Mutating a minibinder against the copper chaperone PCu(A)C

The target is the copper chaperone PCu(A)C: MNKMISSLMIVLSLSIITQACSMSHDTDNITVYNPWIRLAPPNAPALGAFMEIHNNSNHDIKLLSANASGYKRLELHKTEYKNGMMKMIKQDFMPILAHNKLVLKPGSWHIMMINPELVPSEEEDVIIELVFSNDLSKTLHAKVSKDNMMNHHEY

The starting minibinder is: MEKIFKLIKPFIRKFKKKGKKVIVFVYYWYDKNGYYDIYVFLKVINDDGDYEFYEYYERKKIQ

In silico complex, binder last:
């Protein structure tokens, strides 16, 4: 009576699916400081938004887009002087190099908030979502101010 | 105020001469601290429907 077990070997496959979630901690490496919106009159066709974006990671990142409820769209812009006026030039993205920062300020890089449903009043908070190239997003509370908002707030 | 119109009019005329539509927004307001702000926003519309934005901003003390 042959009791030899069949040569069929069941190879236990590795049941652990690799987690690609290590990138979730890169959010601590990108910080946004002092988001603010320049106060504009009630019928303004667009608003300017400003901030500092710090990249403390080892990788270059790009700001790809921005969103805010109550606006037709947000556009990424850089300003140049041309013929005595500041020309706003649309950008496909904003580069933030590794271990560096990008300053969005009047006369330079900025976010243009197109066709507000309601132009916000001074001191109101506007929620802005930023979308970056590393699948990271950041939600900011930008305060409406006349100029040089000095409030310090990390996001 | 006259200085801003001097700046804007030749600029607008240049675009209109090129056949572009120019929409001009001029705003100004005063605050409690004796300053006023002047904001000029231009939307320049090209023949193909694309547009460019221009701005001028000035904050001055009331004398």
């Amino acid at each position: 009576m042959n009791k030899m077990i069949s040569s069929l070997m069941i190879v236990l496959s590795l049941s652990i699916i690799t987690q690609a979630c290590s990138m979730s901690h890169d959010t601590d490496n990108i910080t946004v400081y002092n988001p603010w919106i320049r106060l504009a009159p009630p019928n303004a066709p667009a608003l300017g938004a400003f901030m500092e974006i710090h990249n403390n990671s080892n990788h270059d990142i790009k700001l790809l887009s921005a969103n805010a409820s109550g606006y037709k769209r947000l556009e990424l812009h850089k300003t140049e002087y041309k013929n005595g006026m500041m020309k706003m030039i649309k950008q496909d993205f904003m580069p933030i190099l590794a271990h560096n920062k990008l300053v969005l300020k009047p006369g330079s890089w900025h976010i243009m908030m197109i066709n507000p449903e309601l132009v916000p009043s001074e001191e109101e908070d506007v929620i802005i979502e930023l979308v970056f190239s590393n699948d990271l997003s950041k939600t900011l509370h930008a305060k409406v101010s006349k100029d040089n908002m000095m409030n310090h707030h990390e996001y | 105020m006259e200085k801003i119109f001097k700046l804007i009019k030749p600029f607008i005329r240049k675009f209109k001469k090129k056949g572009k539509k120019v929409i001009v927004f001029v705003y100004y307001w005063y605050d409690k601290n004796g300053y006023y702000d002047i904001y000029v926003f231009l939307k320049v519309i090209n023949d193909d429907g694309d547009y460019e934005f221009y701005e001028y901003y000035e904050r001055k003390k009331i004398q």

All structures and binding effects described here are predicted by computation, and none has been measured.

The first variant, W29H+E55G+Y57E, ranks far higher than the starting design. On the binder's third strand, Glu55 originally forms a salt bridge with target Arg38 and lies against target Met86 and Met88. Gly55 keeps only the backbone hydrogen bond to Met86, while Glu57, replacing a tyrosine that hardly reached Arg38, takes over the salt bridge and the packing on Met86. On the first strand, His29 retains the tryptophan's contact with target Lys146, adds Arg38 and Leu39, and hydrogen bonds to the Leu39 backbone. A better placed carboxylate and a compact polar ring may both help, but their contributions cannot be separated. This variant becomes the current lead.

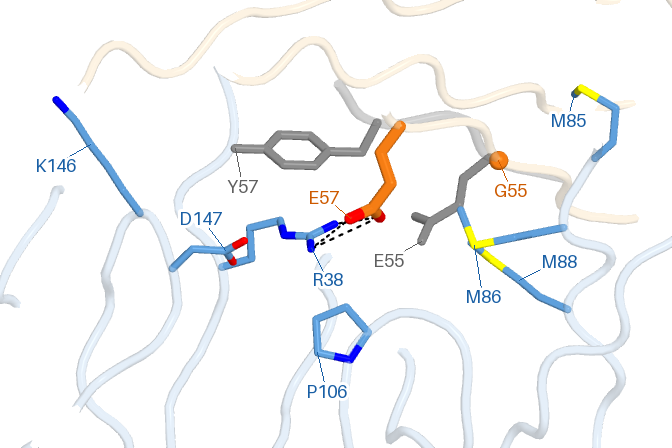
E55G and Y57E near target Arg38, Met86 and Met88, with old side chains in gray, new ones in orange and target residues in blue. Here and below, any dashes link polar atoms that lie close in one sampled model; a bond that most other predictions lack is treated as absent in the text.

Y27N+Y56F is predicted to bind far more weakly than the current lead. In the lead, Tyr27 on the first strand covers target Ala40 and Pro41, and Tyr56 on the third rests on target Met85. The variant has no reliable bound model, so it is only an inference that a small amide is a poor substitute for a ring against proline. Neither mutation is kept.

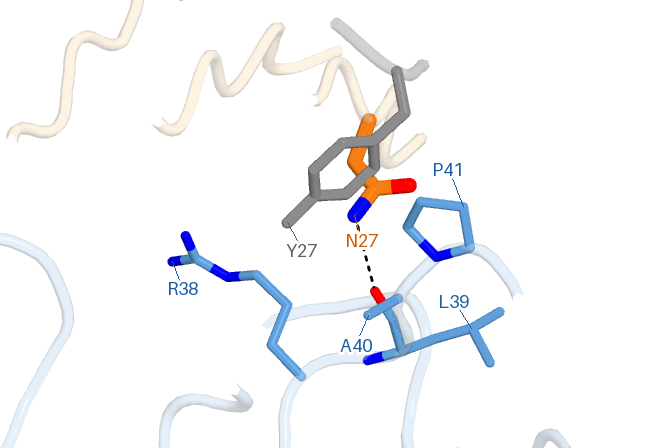
Y27N beside target Ala40 and Pro41.

Y27F+F53Y is expected to enhance affinity. Phe27 holds the same contacts with target Ala40 and Pro41, suggesting that the hydroxyl is dispensable there. On the third strand, Tyr53 preserves the backbone hydrogen bond to target Met88 and the packing against Met88, Met112 and Ile114, and now also reaches His77, a plausible neighbor for a ring with a polar tip. Binder Phe25 gains contact with target Pro41 and Ala44, while binder Leu42 slips off target Met85 and binder Tyr51 loses its hydrogen bond to target Arg73. Either mutation could supply the gain, and both pass into the current lead.

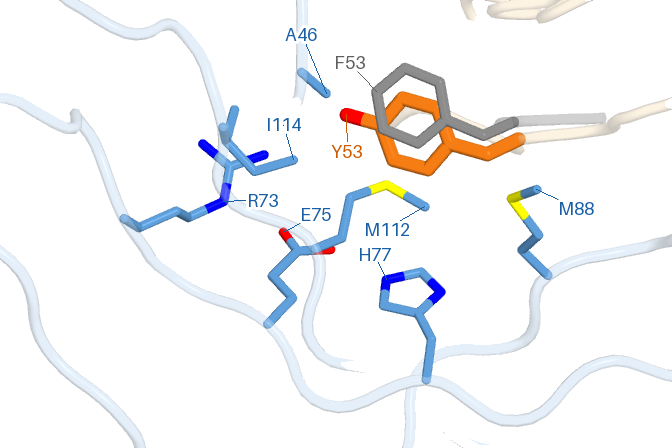
F53Y among target His77, Met88, Met112 and Ile114.

For Y39I+Y56A, the predicted effect is strongly negative. Ile39, on the binder's second strand, still meets target Arg38 as the tyrosine did, but Ala56 only grazes target Met85 and Met86. The backbone hydrogen bond from binder Tyr30 to target Lys146 also disappears. Methionine packs well against aromatic rings, so removing the one beside Met85 is a likely cost. The lead stands.

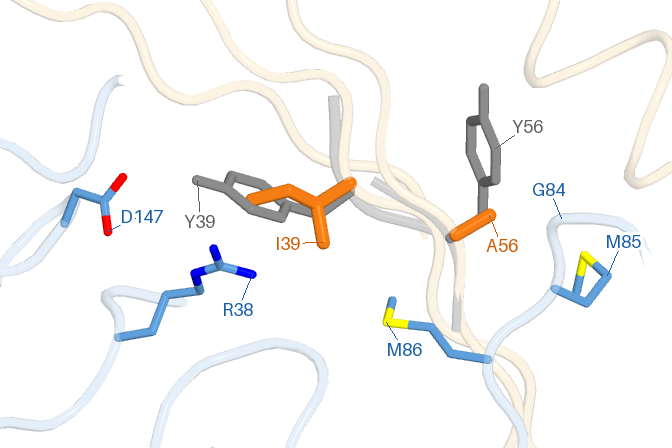
Y56A and Y39I with target Arg38, Met85 and Met86.

L7I+K32D+D37T ranks lower than the current lead and is dropped. In the binder's helix, Ile7 touches target Met85 as leucine did. Binder positions 32, in a loop, and 37, on the second strand, make no lasting target contact before or after. Farther off, binder Phe25 loses target Pro41 and binder Phe27 loses target Ala40, but the contacts at the mutated sites do not explain the result.

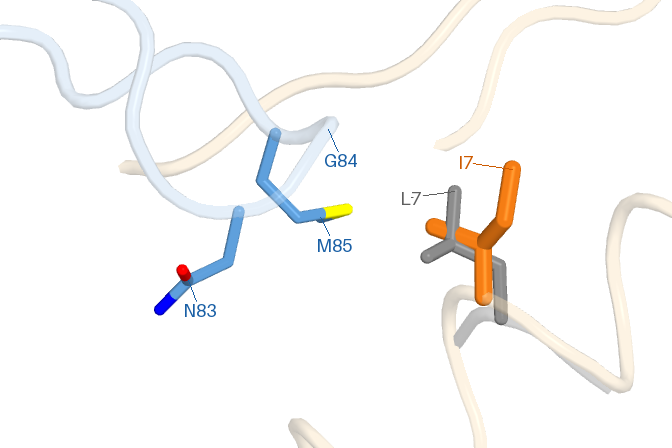
L7I next to target Asn83, Gly84 and Met85.

F11L+Y56E+E57M is predicted to be very harmful. It removes two binder rings that lie against target Met85, Phe11 in the helix and Tyr56, along with the charge that pairs Glu57 with target Arg38. Methionine would relieve the proximity of Glu57 to the similarly charged target Asp147, but any such benefit seems outweighed. No dependable complex emerges, and the lead is unchanged.

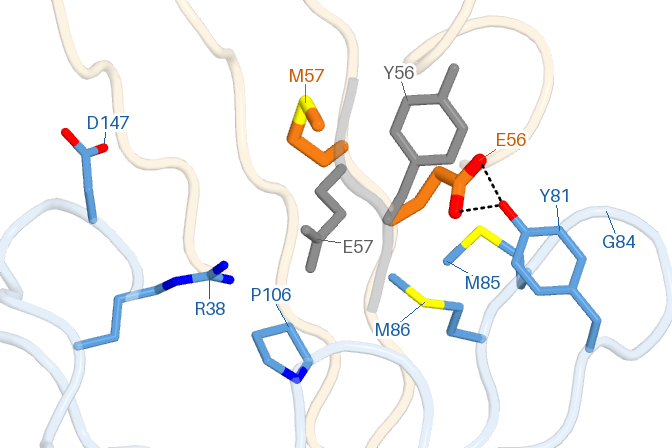
Y56E and E57M with target Arg38, Met85, Met86 and Asp147.

Y53M+R59M is expected to reduce affinity sharply, and the variant cannot be placed on the target with confidence. Binder Arg59, on the third strand, has no persistent partner on the target, so suspicion falls on the loss of Tyr53. A flexible methionine probably cannot reproduce the way its broad ring spans target His77, Met88, Met112 and Ile114. The lead keeps both residues.

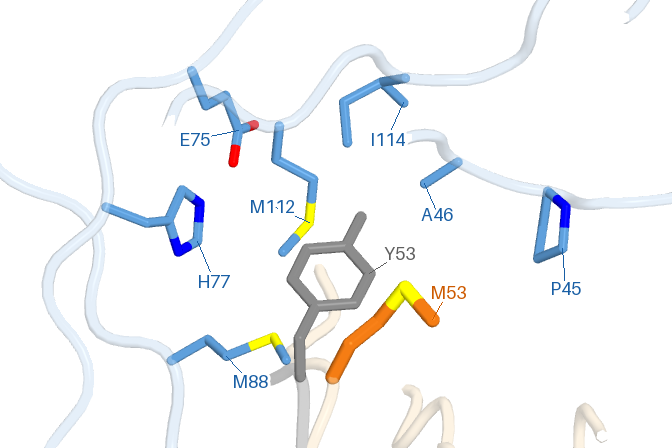
Y53M, laid onto the earlier design's pose, among target His77, Met88, Met112 and Ile114.

Y39E+F41M+E57A ranks far lower and is set aside. In the lead, Phe41 on the second strand sits against target Pro45, Ala46 and Met112, while binder Tyr39 and Glu57 both engage target Arg38. A glutamate at 39 could in principle replace the lost salt bridge, but there is no trustworthy pose to show it doing so. Disturbing the nonpolar patch and the charge pair together may be too much.

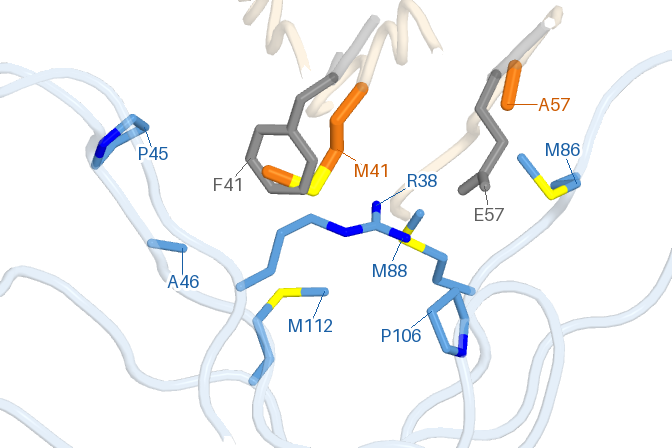
F41M and E57A near target Arg38, Pro45, Ala46 and Met112.

With F25M+H29I+G55F, the binder is predicted to bind much more weakly. On the first strand, Phe25 spans target Pro41, Asn43, Ala44 and Pro45, whereas Met25 reaches only Pro45. Binder Ile29 cannot make the histidine's hydrogen bond and touches target Pro41 in place of Arg38, Leu39 and Lys146. Binder Phe55 keeps its backbone bond and adds packing on target Met86 and Met88, but the whole pose shifts, and binder Tyr39 leaves target Arg38. The new contacts apparently do not repay these losses, and the lead stays.

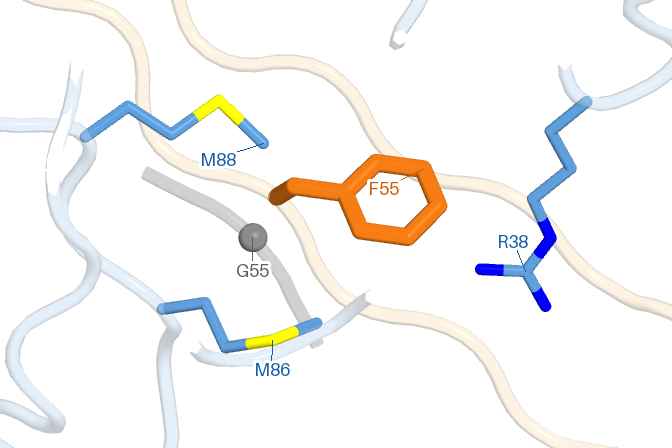
G55F beside target Arg38, Met86 and Met88.

The predicted effect of L7I+Y56A is large and negative. Both new side chains still touch target Met85, and Ile7 adds target Gly84, yet binder Phe25, Phe27 and Glu57 lose their packing on target Pro41, Ala40 and Met86, respectively. A methyl group offers far less surface than a ring, so Ala56 may register a contact without supporting the binder as tyrosine does. The pair is discarded.

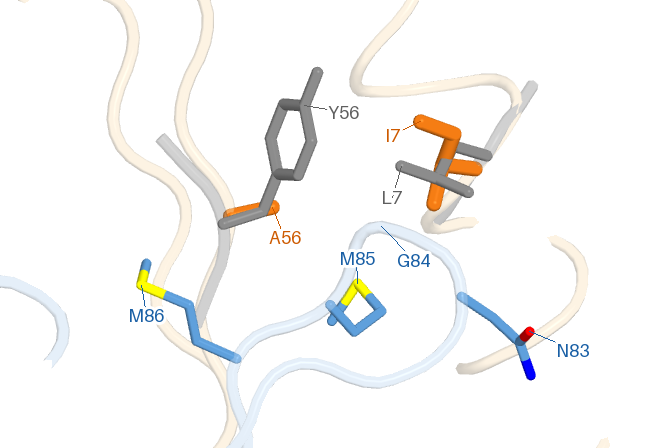
L7I and Y56A around target Gly84, Met85 and Met86.

F11W+F25W+F27D is predicted to be harmful. Binder Trp11 keeps target Met85 and extends to Lys82. Binder Trp25 hydrogen bonds to the backbone of target Asn43 and retains Pro45, but gives up Pro41 and Ala44. Binder Asp27 touches target Pro41 but no longer Ala40, and the backbone bond from binder Tyr30 to target Lys146 is lost. Placing a carboxylate on a nonpolar surface may cancel whatever the larger rings offer. None is carried forward.

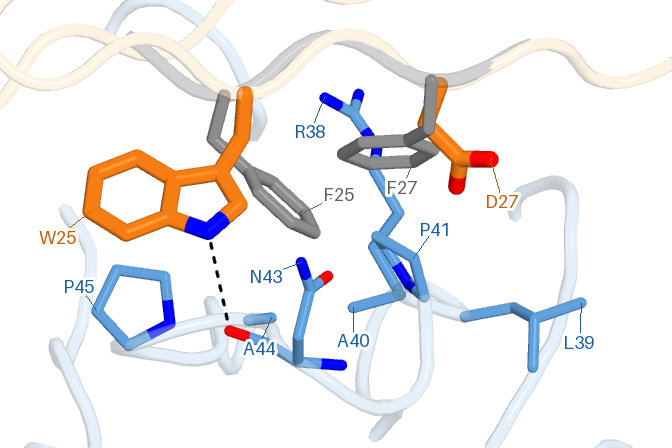
F25W and F27D along target Ala40, Pro41, Asn43, Ala44 and Pro45.

D31E+L42E+Y54R ranks far below the current lead, which is retained. Binder Asp31 has no stable target contact and Leu42, on the second strand, only brushes target Met85, but Tyr54 on the third lies along target Lys87. Arginine there would put like charges side by side, and glutamate at 42 might unsettle the binder's own packing. Both ideas are tentative, since the variant's bound position is uncertain.

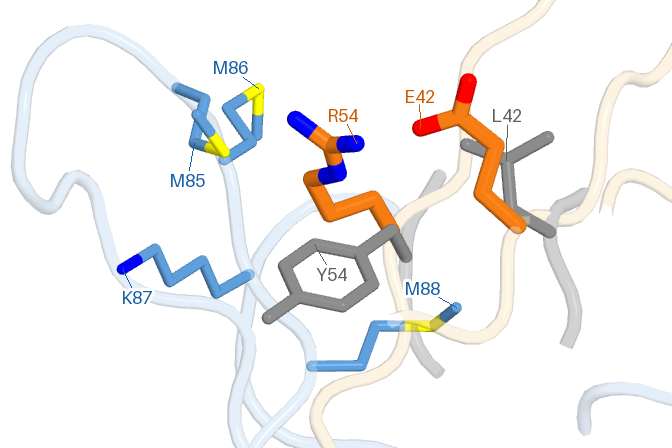
Y54R and L42E near target Met85 and Lys87.

F25L+F27K+R59Q is expected to reduce affinity greatly. Binder Leu25 keeps only target Ala44 from the stretch that phenylalanine covered. Binder Lys27 stays on target Pro41, loses Ala40 and hydrogen bonds to the backbone of target Leu39, while binder His29 loses its own bond to that residue, as though displaced. Binder Tyr30 also lets go of target Lys146, and position 59 remains without a steady partner. The damage seems to center on the first strand, and the variant is dropped.

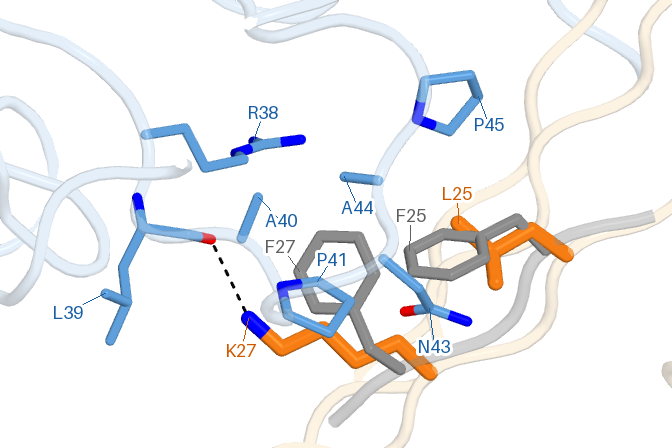
F25L and F27K with target Leu39, Ala40, Pro41 and Ala44.

F25M+K43Y+E52Q is predicted to bind far more weakly and yields no convincing complex. In the lead, Lys43 on the second strand and Glu52 on the third only skim target Asn115 and Lys87, respectively. Losing the Phe25 ring is therefore the most obvious cost, consistent with the earlier variants that replace it, although effects on the binder's fold cannot be excluded. The lead is kept.

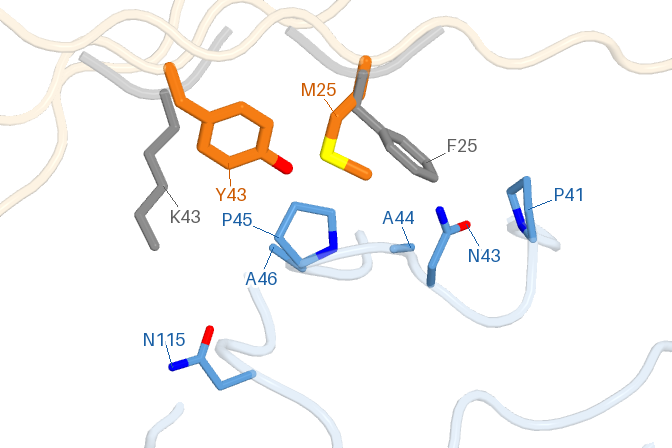
F25M and K43Y, laid onto the earlier design's pose, near target Pro41, Pro45 and Asn115.

L7H+Y51F+Y56A has a strongly negative predicted effect. Binder His7 loses the leucine's contact with target Met85, and Phe51 on the third strand loses the tyrosine's faint contact with target Arg73. Binder Ala56 still touches Met85 and Leu42 moves onto it, while Phe27 leaves target Ala40. Every variant containing Y56A ranks far lower, which implicates that mutation even though it is never tested alone. The lead does not change.

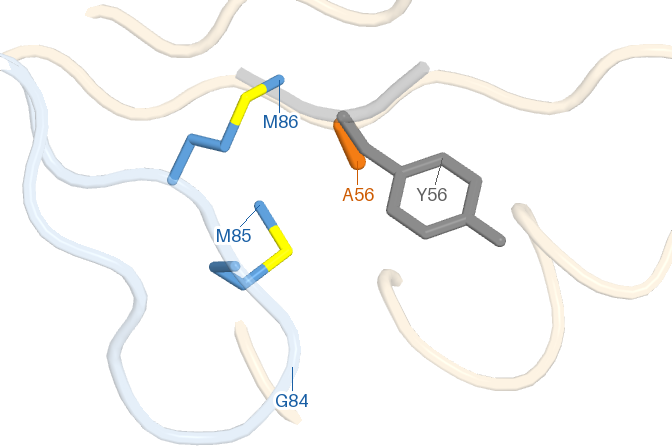
Y56A beside target Gly84, Met85 and Met86.

F27N+Y39I ranks lower and is not adopted. Binder Asn27 keeps target Pro41 and trades the Ala40 contact for a hydrogen bond to the target Leu39 backbone, while binder Ile39 remains on target Arg38. Elsewhere, binder Leu7 and Ile8 come away from target Met85, and Phe25 from target Pro41. As with lysine, a hydrogen bond from position 27 does not appear to make up for the ring.

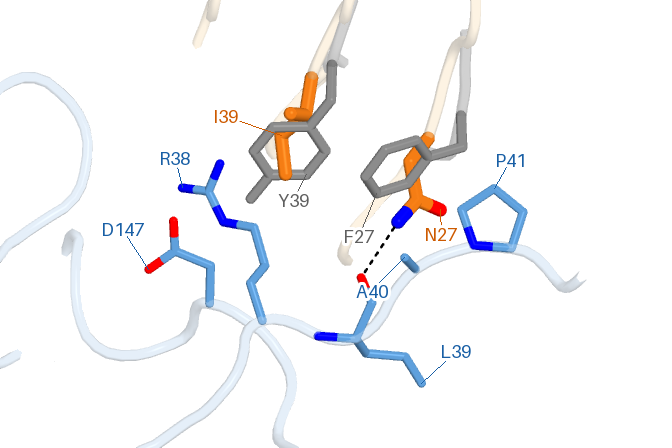
F27N and Y39I with target Arg38, Leu39, Ala40 and Pro41.

L7S+E52Y+R59T is predicted to be severely harmful, and it leaves no reliable pose to inspect. Of the binder residues replaced, only Leu7 has a firm target contact, with Met85; Glu52 is marginal at target Lys87 and Arg59 has no steady partner. A small polar serine could weaken both the Met85 contact and the packing of the helix, though the other mutations may contribute. The lead is retained.

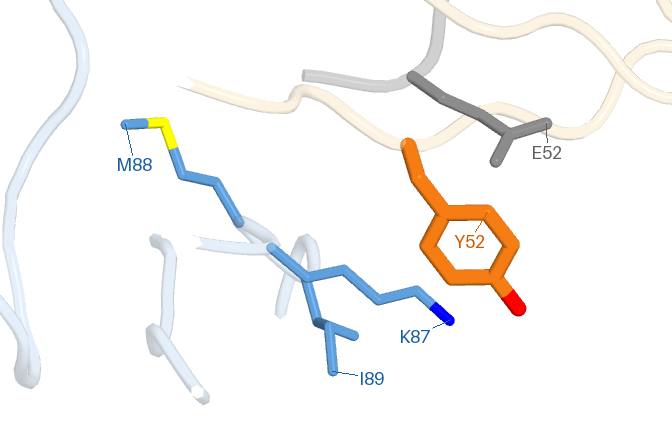
E52Y near target Lys87, Met88 and Ile89.

The best design overall carries Y27F+H29 in the first strand, the histidine coming from W29H, and F53Y+E55G+Y57E in the third. It ranks far higher than the start and has a confidently predicted interface.

Its sequence is: MEKIFKLIKPFIRKFKKKGKKVIVFVFYHYDKNGYYDIYVFLKVINDDGDYEYYGYEERKKIQ

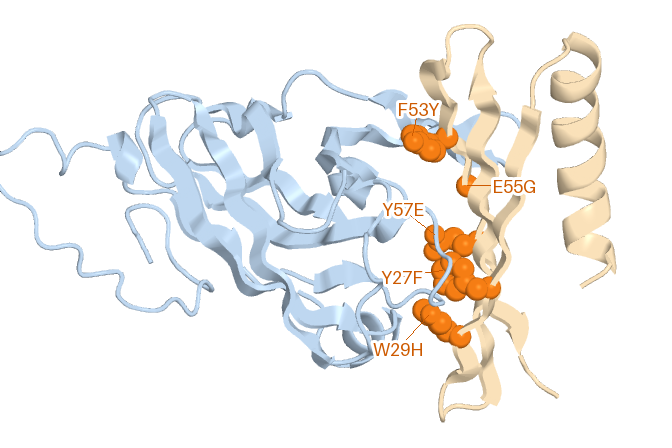
The whole final complex, with the target in pale blue, the binder in pale orange and the side chains that differ from the start as orange spheres.

The predictions favor a binder whose third strand pairs with the target backbone, position 53 with Met88 and position 55 with Met86, surrounded by aromatic side chains. Binder Tyr53 and Phe41 cover the patch around target Met112, while Phe25 and Phe27 lie on the target loop from Ala40 to Pro45. Target Met85 is best enclosed by nonpolar helix residues at 7, 8 and 11 together with the ring of Tyr56, and binder Tyr54 flanks target Lys87. The favored polar groups are a histidine at 29, bonding to the backbone of target Leu39, and a glutamate at 57, pairing with target Arg38 alongside binder Tyr39. With that glutamate present, glycine suffices at 55.

The predictions disfavor trading the rings at 25, 53 and 56 for smaller or more flexible side chains, putting polar or charged residues at 7 or 27, and removing the acid at 57. Because the mutations always come in groups, these preferences are inferences, firmest where the same pattern recurs, as at positions 25, 27 and 56.